The target is tRNA-uridine aminocarboxypropyltransferase from Pseudobdellovibrionaceae, possibly a single domain of it.

Target sequence: MNQPFSRKRKTINPCPTCFLHRQRCICDSIPKLDLKTRLSLIIHAKEMKRTTNTGRLALQALTNSQMIVRGSTTERVDLSSLLDPNYETYVLFPSDDALNLEDLQPQKPVQLIVSDGNWRQASKLNTRHPELGHLPRVKIGAANTAKYHLRKEHFSEGLSTLEAIALAFRIVEGEAVGDSLLALYHKKLTATLEGRGVNLEK

Starting minibinder sequence: HQESREIEEELEILREELRELNEIIDMVEDGEGGDPRVRAYIERNGLSASEDVLDELEEELEITQLEIALKAFELARQ

Computed backbone of the complex, before any changes:
């Protein structure tokens, strides 16, 4: 390893769909997963332009999904779609009072609300939108996180959004679904880091 | 296992980088964006010193998190 952890530059003129260097585009590798579980991704407007954002890739893979943009100066946030009584709705948020996702016995299809963005913005979402604070919270249990070598520090610095979605869907939809999303995440990781000049010799 | 130890050492380096980056972001959010430490970090990493420096730093945070995640995948395969 001649130059570990070196970063060279940001992605310039990225693919408009996967936000990778155009020669590293992975759009043809995005699975199409038609599932009972709904993903509802709440994304801060400033994340819409970030080439490192992984949550939007989840929306490309999951046909039963929606995006809710917050922090826009031109429109109020519309949360009405989260009130659909045909779903059991949970917020994926690793608070102390969160239920372990693997312990749920839902009687309806699950809707998972996931806040996209850095950890700082995710924490503000729960404070600024108390209607989401009344929804039950779920977390990925410790046994599942240990399997993927997730450390306490990893959680405190925040999971990548697609990583969190993949681990959650592995629990609620099964290993094949979760592993398909993790494979997509790994492709996004490697292509993003290679495009920025990080040496990934393996 | 020697390979696992090398991966864990690389993770520790990345986690130290992440810790420094969080401190820099905290300083910028607290109005200390002109601090020599912040300016040195921006220059060392080839970031833009524009009025959007916080957005640039947060993107670097996301990149560092992706590097950590990749190393975690490698470790899980050991």
């Amino acid at each position: 390893m001649n130059q570990p952890f070196s970063r060279k530059r940001k992605t310039i003129n990225p693919c408009p769909t996967c936000f990778l260097h155009r020669q590293r585009c992975i759009c043809d590798s995005i699975p199409k997963l038609d599932l009972k579980t709904r993903l509802s991704l709440i994304i801060h407007a400033k994340e819409m332009k970030r080439t490192t954002n992984t949550g939007r890739l989840a929306l490309q893979a999951l046909t039963n999904s929606q995006m809710i943009v917050r922090g826009s100066t031109t429109e109020r946030v519309d949360l009405s779609s989260l009130l659909d009584p045909n779903y059991e709705t949970y917020v994926l948020f690793p608070s102390d009072d969160a239920l372990n996702l693997e312990d749920l016995q839902p009687q309806k299809p699950v809707q998972l609300i996931v806040s996209d963005g850095n950890w700082r913005q995710a924490s503000k979402l729960n404070t600024r939108h108390p209607e989401l604070g009344h929804l039950p919270r779920v977390k990925i249990g410790a046994a599942n996180t240990a399997k993927y070598h997730l450390r306490k520090e990893h959680f405190s610095e925040g999971l990548s959004t697609l990583e969190a979605i993949a681990l959650a869907f592995r629990i609620v939809e099964g290993e094949a679904v979760g592993d398909s999303l993790l494979a997509l995440y790994h492709k996004k990781l490697t292509a993003t880091l290679e495009g920025r000049g990080v040496n990934l010799e393996k | 296992h020697q390979e696992s130890r090398e991966i864990e050492e690389e993770l520790e380096i990345l986690r130290e980088e992440l810790r420094e980056l969080n401190e820099i972001i905290d300083m910028v959010e607290d109005g200390e964006g002109g601090d020599p430490r912040v300016r040195a970090y921006i220059e060392r990493n080839g970031l833009s010193a524009s009025e959007d420096v916080l957005d640039e730093l947060e993107e670097e945070l996301e990149i560092t998190q992706l590097e950590i995640a990749l190393k975690a995948f490698e470790l899980a395969r050991q």

Every structure and outcome here is a computer prediction rather than a measurement, and real binding may differ.

## Candidate 1: Q65K and L70Y

We begin with two swaps in the binder's third helix. Q65 hydrogen-bonds to the backbone of target E157, and L70 rests against target H186, T190, L193 and L200.

The pair outperforms the starting design in silico and becomes the parent, the design we build on. K65 only grazes target G158 and L159, while Y70 lies against L189, L193 and L200. An aromatic ring plausibly suits those leucines, though we cannot credit either swap alone.

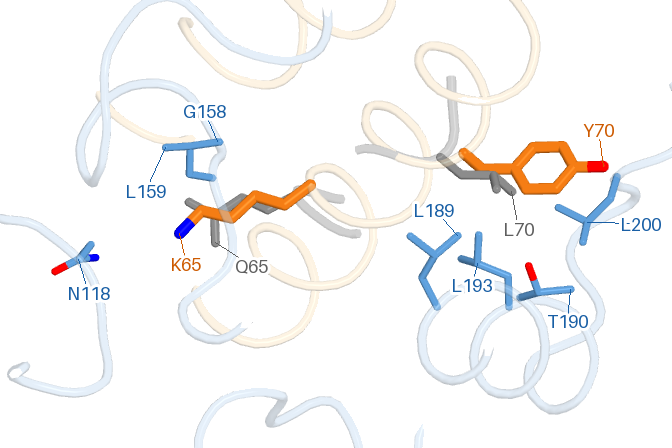
L70Y and Q65K near target G158, L159, L189, L193 and L200, with old side chains gray, new ones orange and target residues blue. Here and below, any dashes link polar atoms that lie close in one sampled model; the text goes by what most predictions agree on, which may be fewer bonds.

## Candidate 2: F73Q

Further along that helix, the binder's F73 sits against target Y185, H186 and L189. We try glutamine there.

This swap is predicted to be harmful, so we drop it. Q73 hydrogen-bonds to H186 but loses the other partners, and the binder shifts position. A polar amide is probably a poor substitute for a ring on this largely hydrophobic surface.

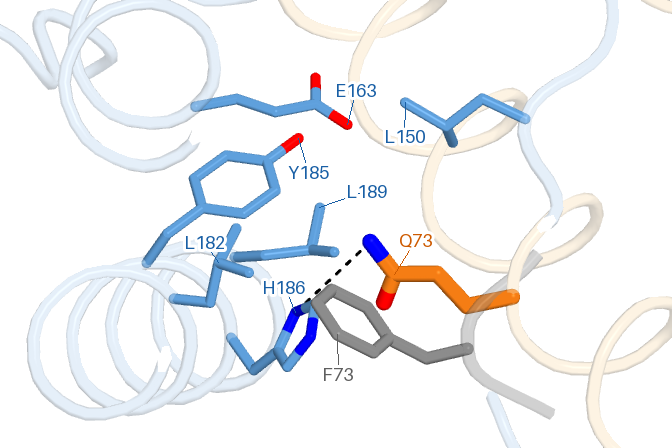
F73Q beside target Y185, H186 and L189.

## Candidate 3: L66M

The binder's L66, also on helix 3, touches target Y185, L189, T192 and L193. Here it becomes methionine.

In silico, the candidate outperforms the parent and takes its place. M66 gives up Y185, keeps the rest and reaches target T52. Its longer, flexible chain likely spans the space between the target's helix and the T52 loop while staying nonpolar.

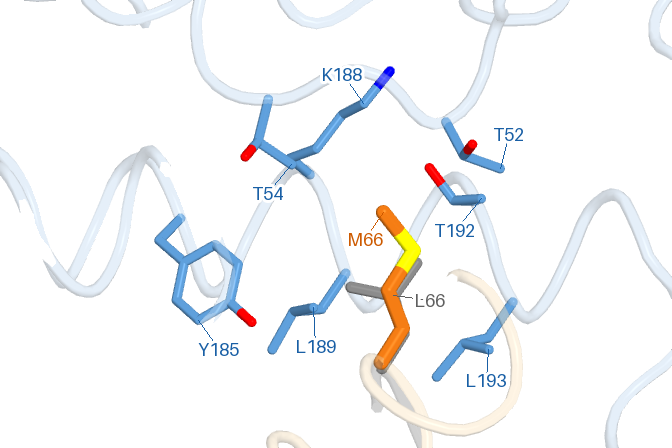
L66M among target T52, Y185, L189, T192 and L193.

## Candidate 4: E12F and E58G

Binder E12, in helix 1, has no lasting contact with the target. E58, in helix 3, forms salt bridges with target K46 and R50.

The combination is predicted to be harmless, but with no gain the parent stays. F12 finds no partner either, and G58 merely brushes R50. The salt bridges from position 58 appear dispensable here, perhaps because binder D55 pairs with the same residues.

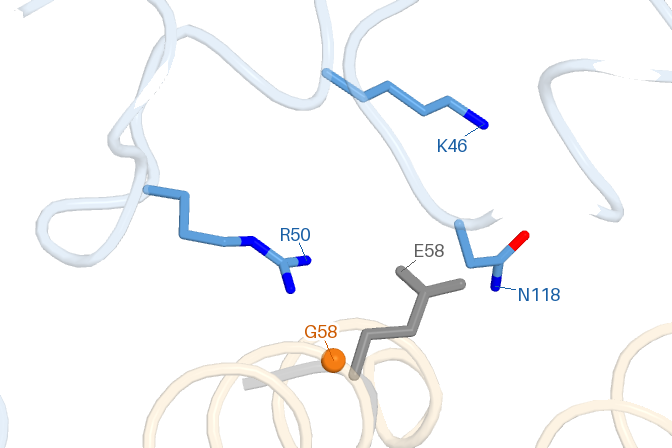
E58G near target K46 and R50.

## Candidate 5: R15F and M66G

On helix 1, binder R15 makes a salt bridge with target E153. M66, as we saw, touches target T52, L189, T192 and L193.

Swapping both underperforms in silico, and neither is kept. F15 leans on target H154, G66 hardly reaches the target's helix, and the binder moves. Glycine strips away a hydrophobic side chain and tends to destabilize helices, but the lost charge pair could also matter.

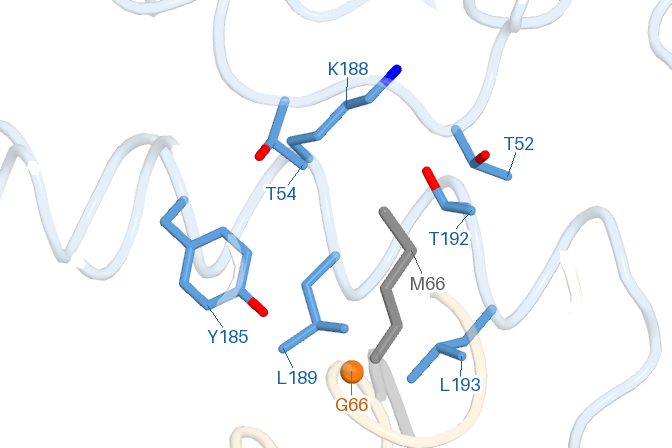
M66G near target T52, L189, T192 and L193.

## Candidate 6: E60D and Y70K

Both sites are on the binder's third helix. E60 just skims target K8, while Y70 lies against target L193 and L200.

The prediction is that these swaps are harmful, and the parent stands. D60 skims target R7 instead, K70 retains only L200, and the binder sits differently. Putting a charge in place of a ring among leucines is the likelier cause, though the swaps are not separated.

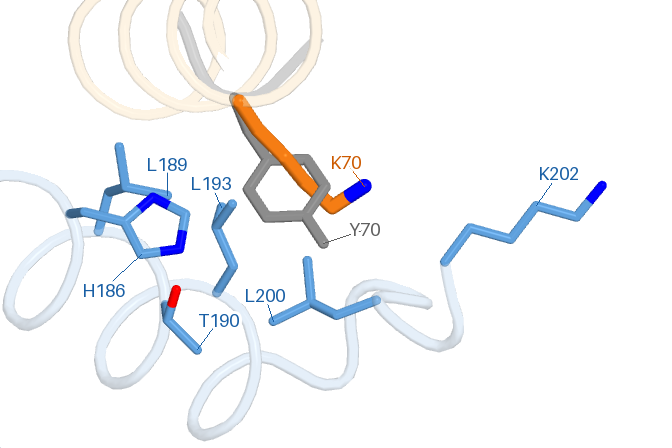
Y70K beside target L193 and L200.

## Candidate 7: E12K and D55E

Binder E12 has no regular partner on the target. D55, on helix 3, forms salt bridges with target K46 and R50.

This pair comes out level with the parent in silico and is not carried forward. K12 stays out of the interface, and E55 switches to target K10. With several basic residues nearby, a longer acid can apparently trade partners at little cost.

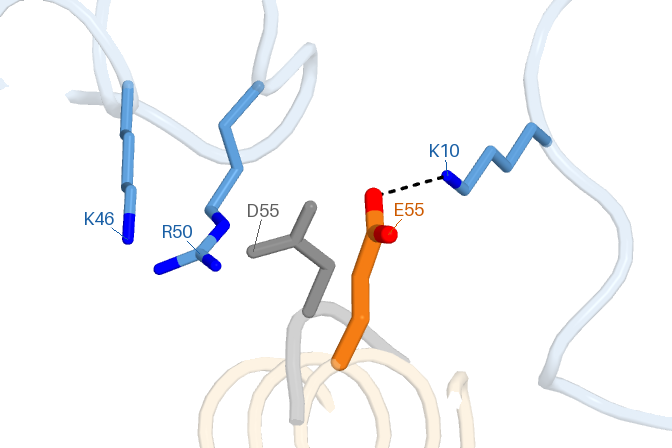
D55E among target K10, K46 and R50.

## Candidate 8: R15D and F73Q

Here the swaps fall on binder R15, paired with target E153, and binder F73, set against target Y185, H186 and L189.

The candidate underperforms in silico and is set aside. D15 touches target H154, Q73 offers just its hydrogen bond to H186, and the binder's placement changes. F73Q was unfavorable alone in an earlier parent, so we cannot tell how much the charge reversal at 15 adds.

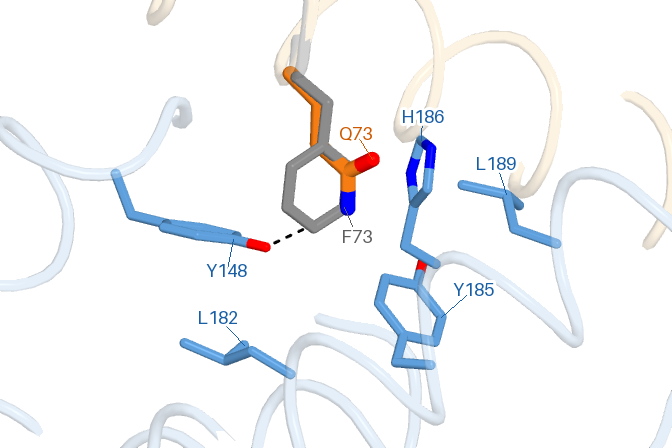
F73Q next to target Y185, H186 and L189.

## Candidate 9: E10R and E62D

The binder's E10, in helix 1, makes no consistent target contact. Its E62, in helix 3, rests on target T52.

Together the swaps are predicted to be helpful, giving us a new parent. R10 still has no partner, but D62 adds a hydrogen bond to T52, and binder K71 gains one to the backbone of target L200. The shorter acid may place its carboxylate better, although E10R could contribute through overall charge.

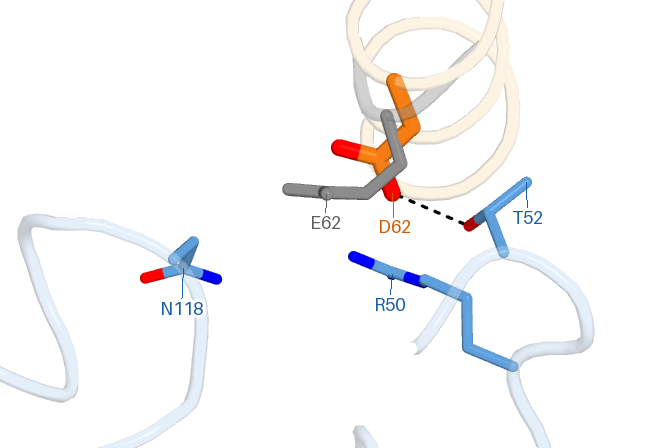
E62D beside target R50 and T52.

## Candidate 10: D62E and K65N

Binder D62 now hydrogen-bonds to target T52, while K65, a turn along the helix, only grazes target E157.

With both swapped, the design underperforms in silico, so the parent remains. E62 touches T52 without the hydrogen bond, N65 stays marginal, and the binder shifts. This fits a preference for the shorter acid, but asparagine's weaker tendency to form helices may share the blame.

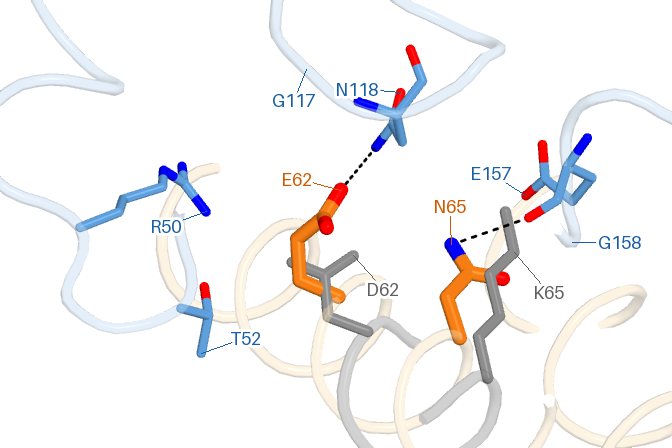
D62E and K65N near target R50, T52 and E157.

## Candidate 11: E6R and S48P

Early in helix 1, binder E6 lightly touches target K202. Binder S48, in a loop, has no persistent target contact.

These swaps outperform the parent in silico, and both go forward. R6 lies along K202 and hydrogen-bonds to the backbone of E201 and K202, at the end of the target chain. P48 meets target R9, which also gains a salt bridge with binder E56. Arginine's reach and proline's rigidity may each help secure a flexible stretch of target.

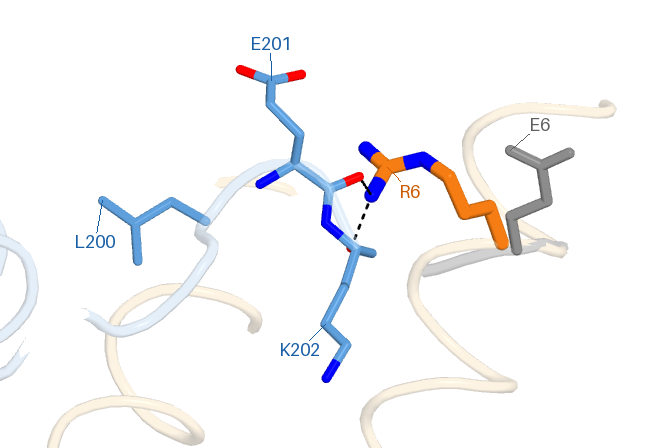
E6R next to target L200, E201 and K202.

## Candidate 12: E58M

In this parent, binder E58 forms a salt bridge with target R50. We try methionine, which is similarly long but uncharged.

The swap is predicted to be harmful and is discarded. M58 scarcely meets R50, and binder E56 and E60 lose their salt bridges to target R9. Since glycine was tolerated in an earlier pairing, the missing charge is not a full explanation. A greasy chain may fit poorly in this charged region, or this parent may depend more on E58.

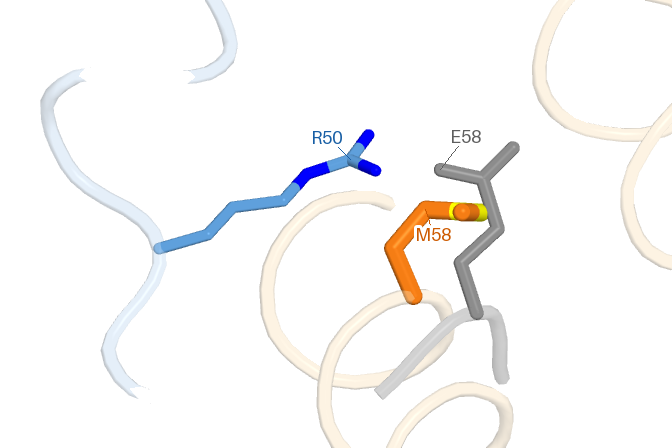
E58M beside target R50.

## Candidate 13: D62W

Binder D62 currently pairs with target R50 and hydrogen-bonds to target T52. Now it becomes tryptophan.

In silico this underperforms, and we keep aspartate. W62 makes only glancing contact with target R50, T52 and S160, and binder E59 loses its salt bridge to target K10. The bulky, neutral ring seems unable to replace a compact acid's polar interactions.

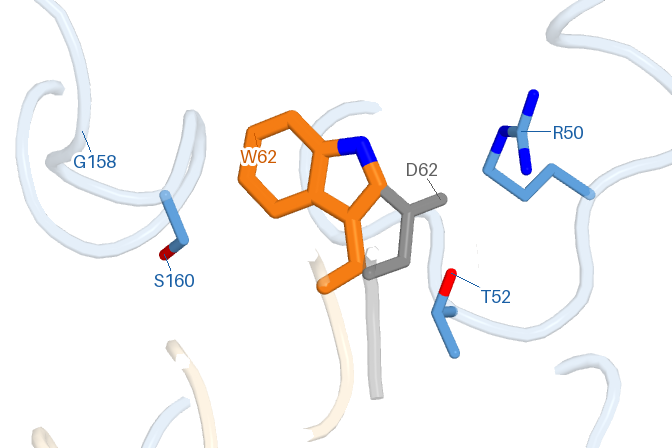
D62W among target R50, T52 and S160.

## Candidate 14: D55V and E58M

Binder D55 and E58 sit a helical turn apart, and each forms a salt bridge with target R50.

Replacing both is predicted to be severely harmful, so the parent is unchanged. V55 has no lasting target contact, and M58 hardly engages R50. The drop is larger than with E58M alone, which implicates D55V, at least once E58 is gone. The two acids may back each other up against this basic patch.

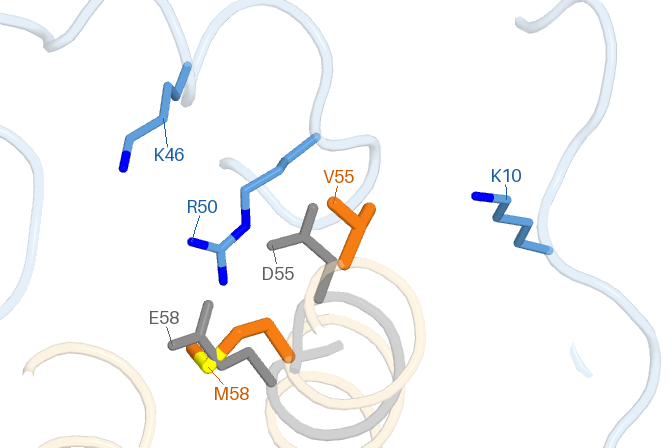
E58M and D55V near target K10, K46 and R50.

## Candidate 15: D62Y

We return to binder D62, with its salt bridge to target R50 and hydrogen bond to target T52, and try tyrosine.

This candidate underperforms the parent in silico and goes no further. Y62 nestles against target E47, R50 and T52 and hydrogen-bonds to E47, but aspartate's polar bonds are gone. As with tryptophan, ring contacts appear not to compensate for a well-placed carboxylate.

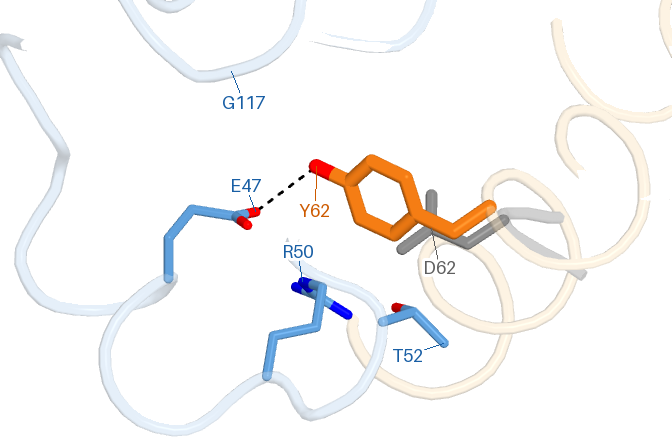
D62Y among target E47, R50 and T52.

## Candidate 16: Y70S

The binder's Y70 covers target L193 and L200. This swap puts serine in its place.

The predicted effect is harmful, and tyrosine stays. S70 only skims target L189, L193 and L200, while binder E67 loses touch with L193. In line with the lysine candidate, this site seems to need a sizable hydrophobic surface.

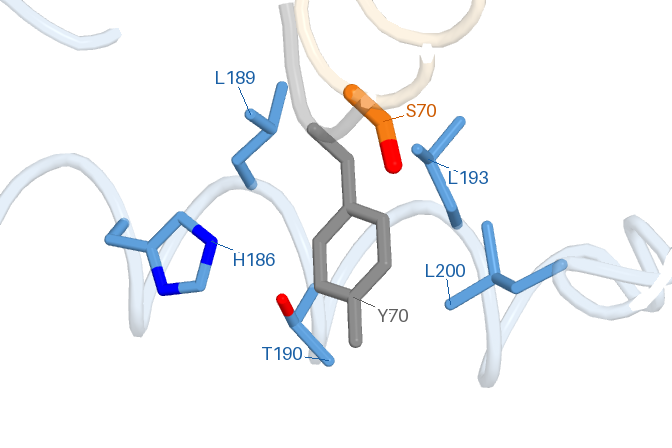
Y70S near target L189, L193 and L200.

## Candidate 17: E58M and A69S

On helix 3, binder E58 pairs with target R50, and A69 tucks against target Y185 and L189.

The pair underperforms in silico and is not adopted. M58 lies against target R50 and N118, while S69 hydrogen-bonds to target E163 and Y185 but leaves L189. Those new bonds do not rescue E58M, and serine's own effect remains unclear.

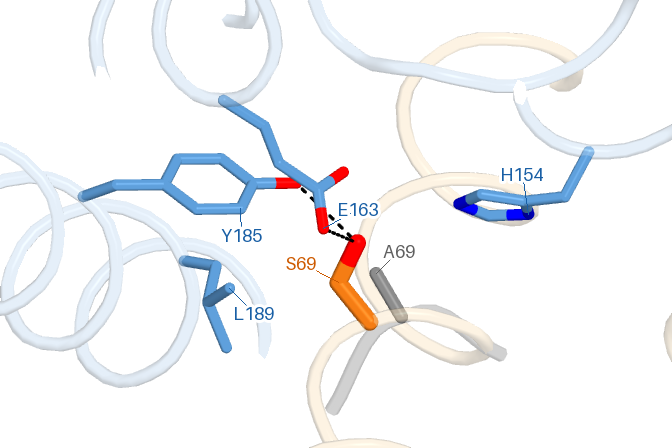
A69S among target E163, Y185 and L189.

## Candidate 18: M66F and E67I

Binder M66 touches target T52, K188, L189, T192 and L193, and its neighbor E67 touches target L193 and V198.

These swaps are predicted to be harmful, leaving the parent in place. F66 adds target T54 and Y185 but loses K188, and I67 keeps the same partners. The binder shifts, and its R6 loses the backbone hydrogen bonds to target E201 and K202. A rigid ring may pry the interface out of position, though we cannot rule out I67.

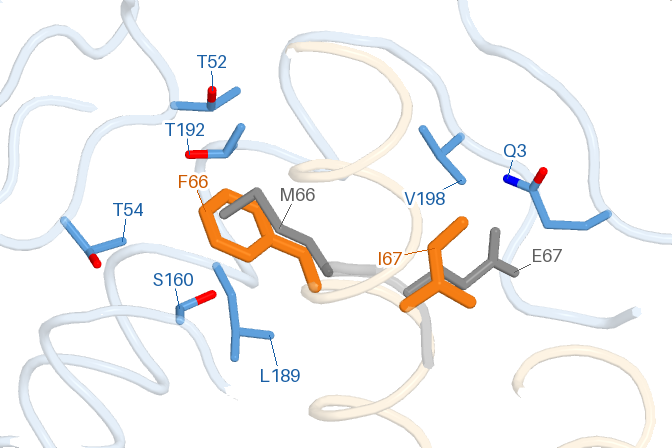
M66F and E67I among target T52, T54, L189, T192 and V198.

## The resulting design

The best design overall is candidate 11, carrying E6R, E10R, S48P, E62D, Q65K, L66M and L70Y. It far outperforms the starting design in silico, and its interface is predicted with confidence.

Final sequence: HQESRRIEERLEILREELRELNEIIDMVEDGEGGDPRVRAYIERNGLPASEDVLDELEEELDITKMEIAYKAFELARQ

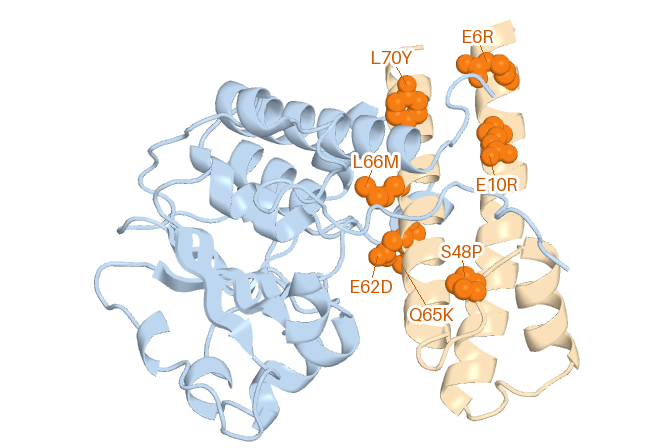
The whole final complex, with the target pale blue, the binder pale orange and side chains that differ from the start as orange spheres.

So what does this target want? The predictions favor a binder whose third helix offers two kinds of surface. One is hydrophobic and faces target Y185, H186, L189, L193 and L200, with flexible methionine at binder position 66 and aromatic rings at 70 and 73. The other is acidic, with binder D55, E58 and a short aspartate at 62 around target R50, and D62 also bonding to T52.

At the edges, the favored design has binder R6 reaching the target's last residues and P48 against target R9, although these were only tried together. Binder position 12 seems tolerant.

The predictions argue against small or polar replacements on the hydrophobic face, aromatic rings at 62, methionine at 58 and, above all, nonpolar residues at both 55 and 58. A new hydrogen bond or a broader contact is not enough to make a swap favorable when it displaces chemistry that already suits the site.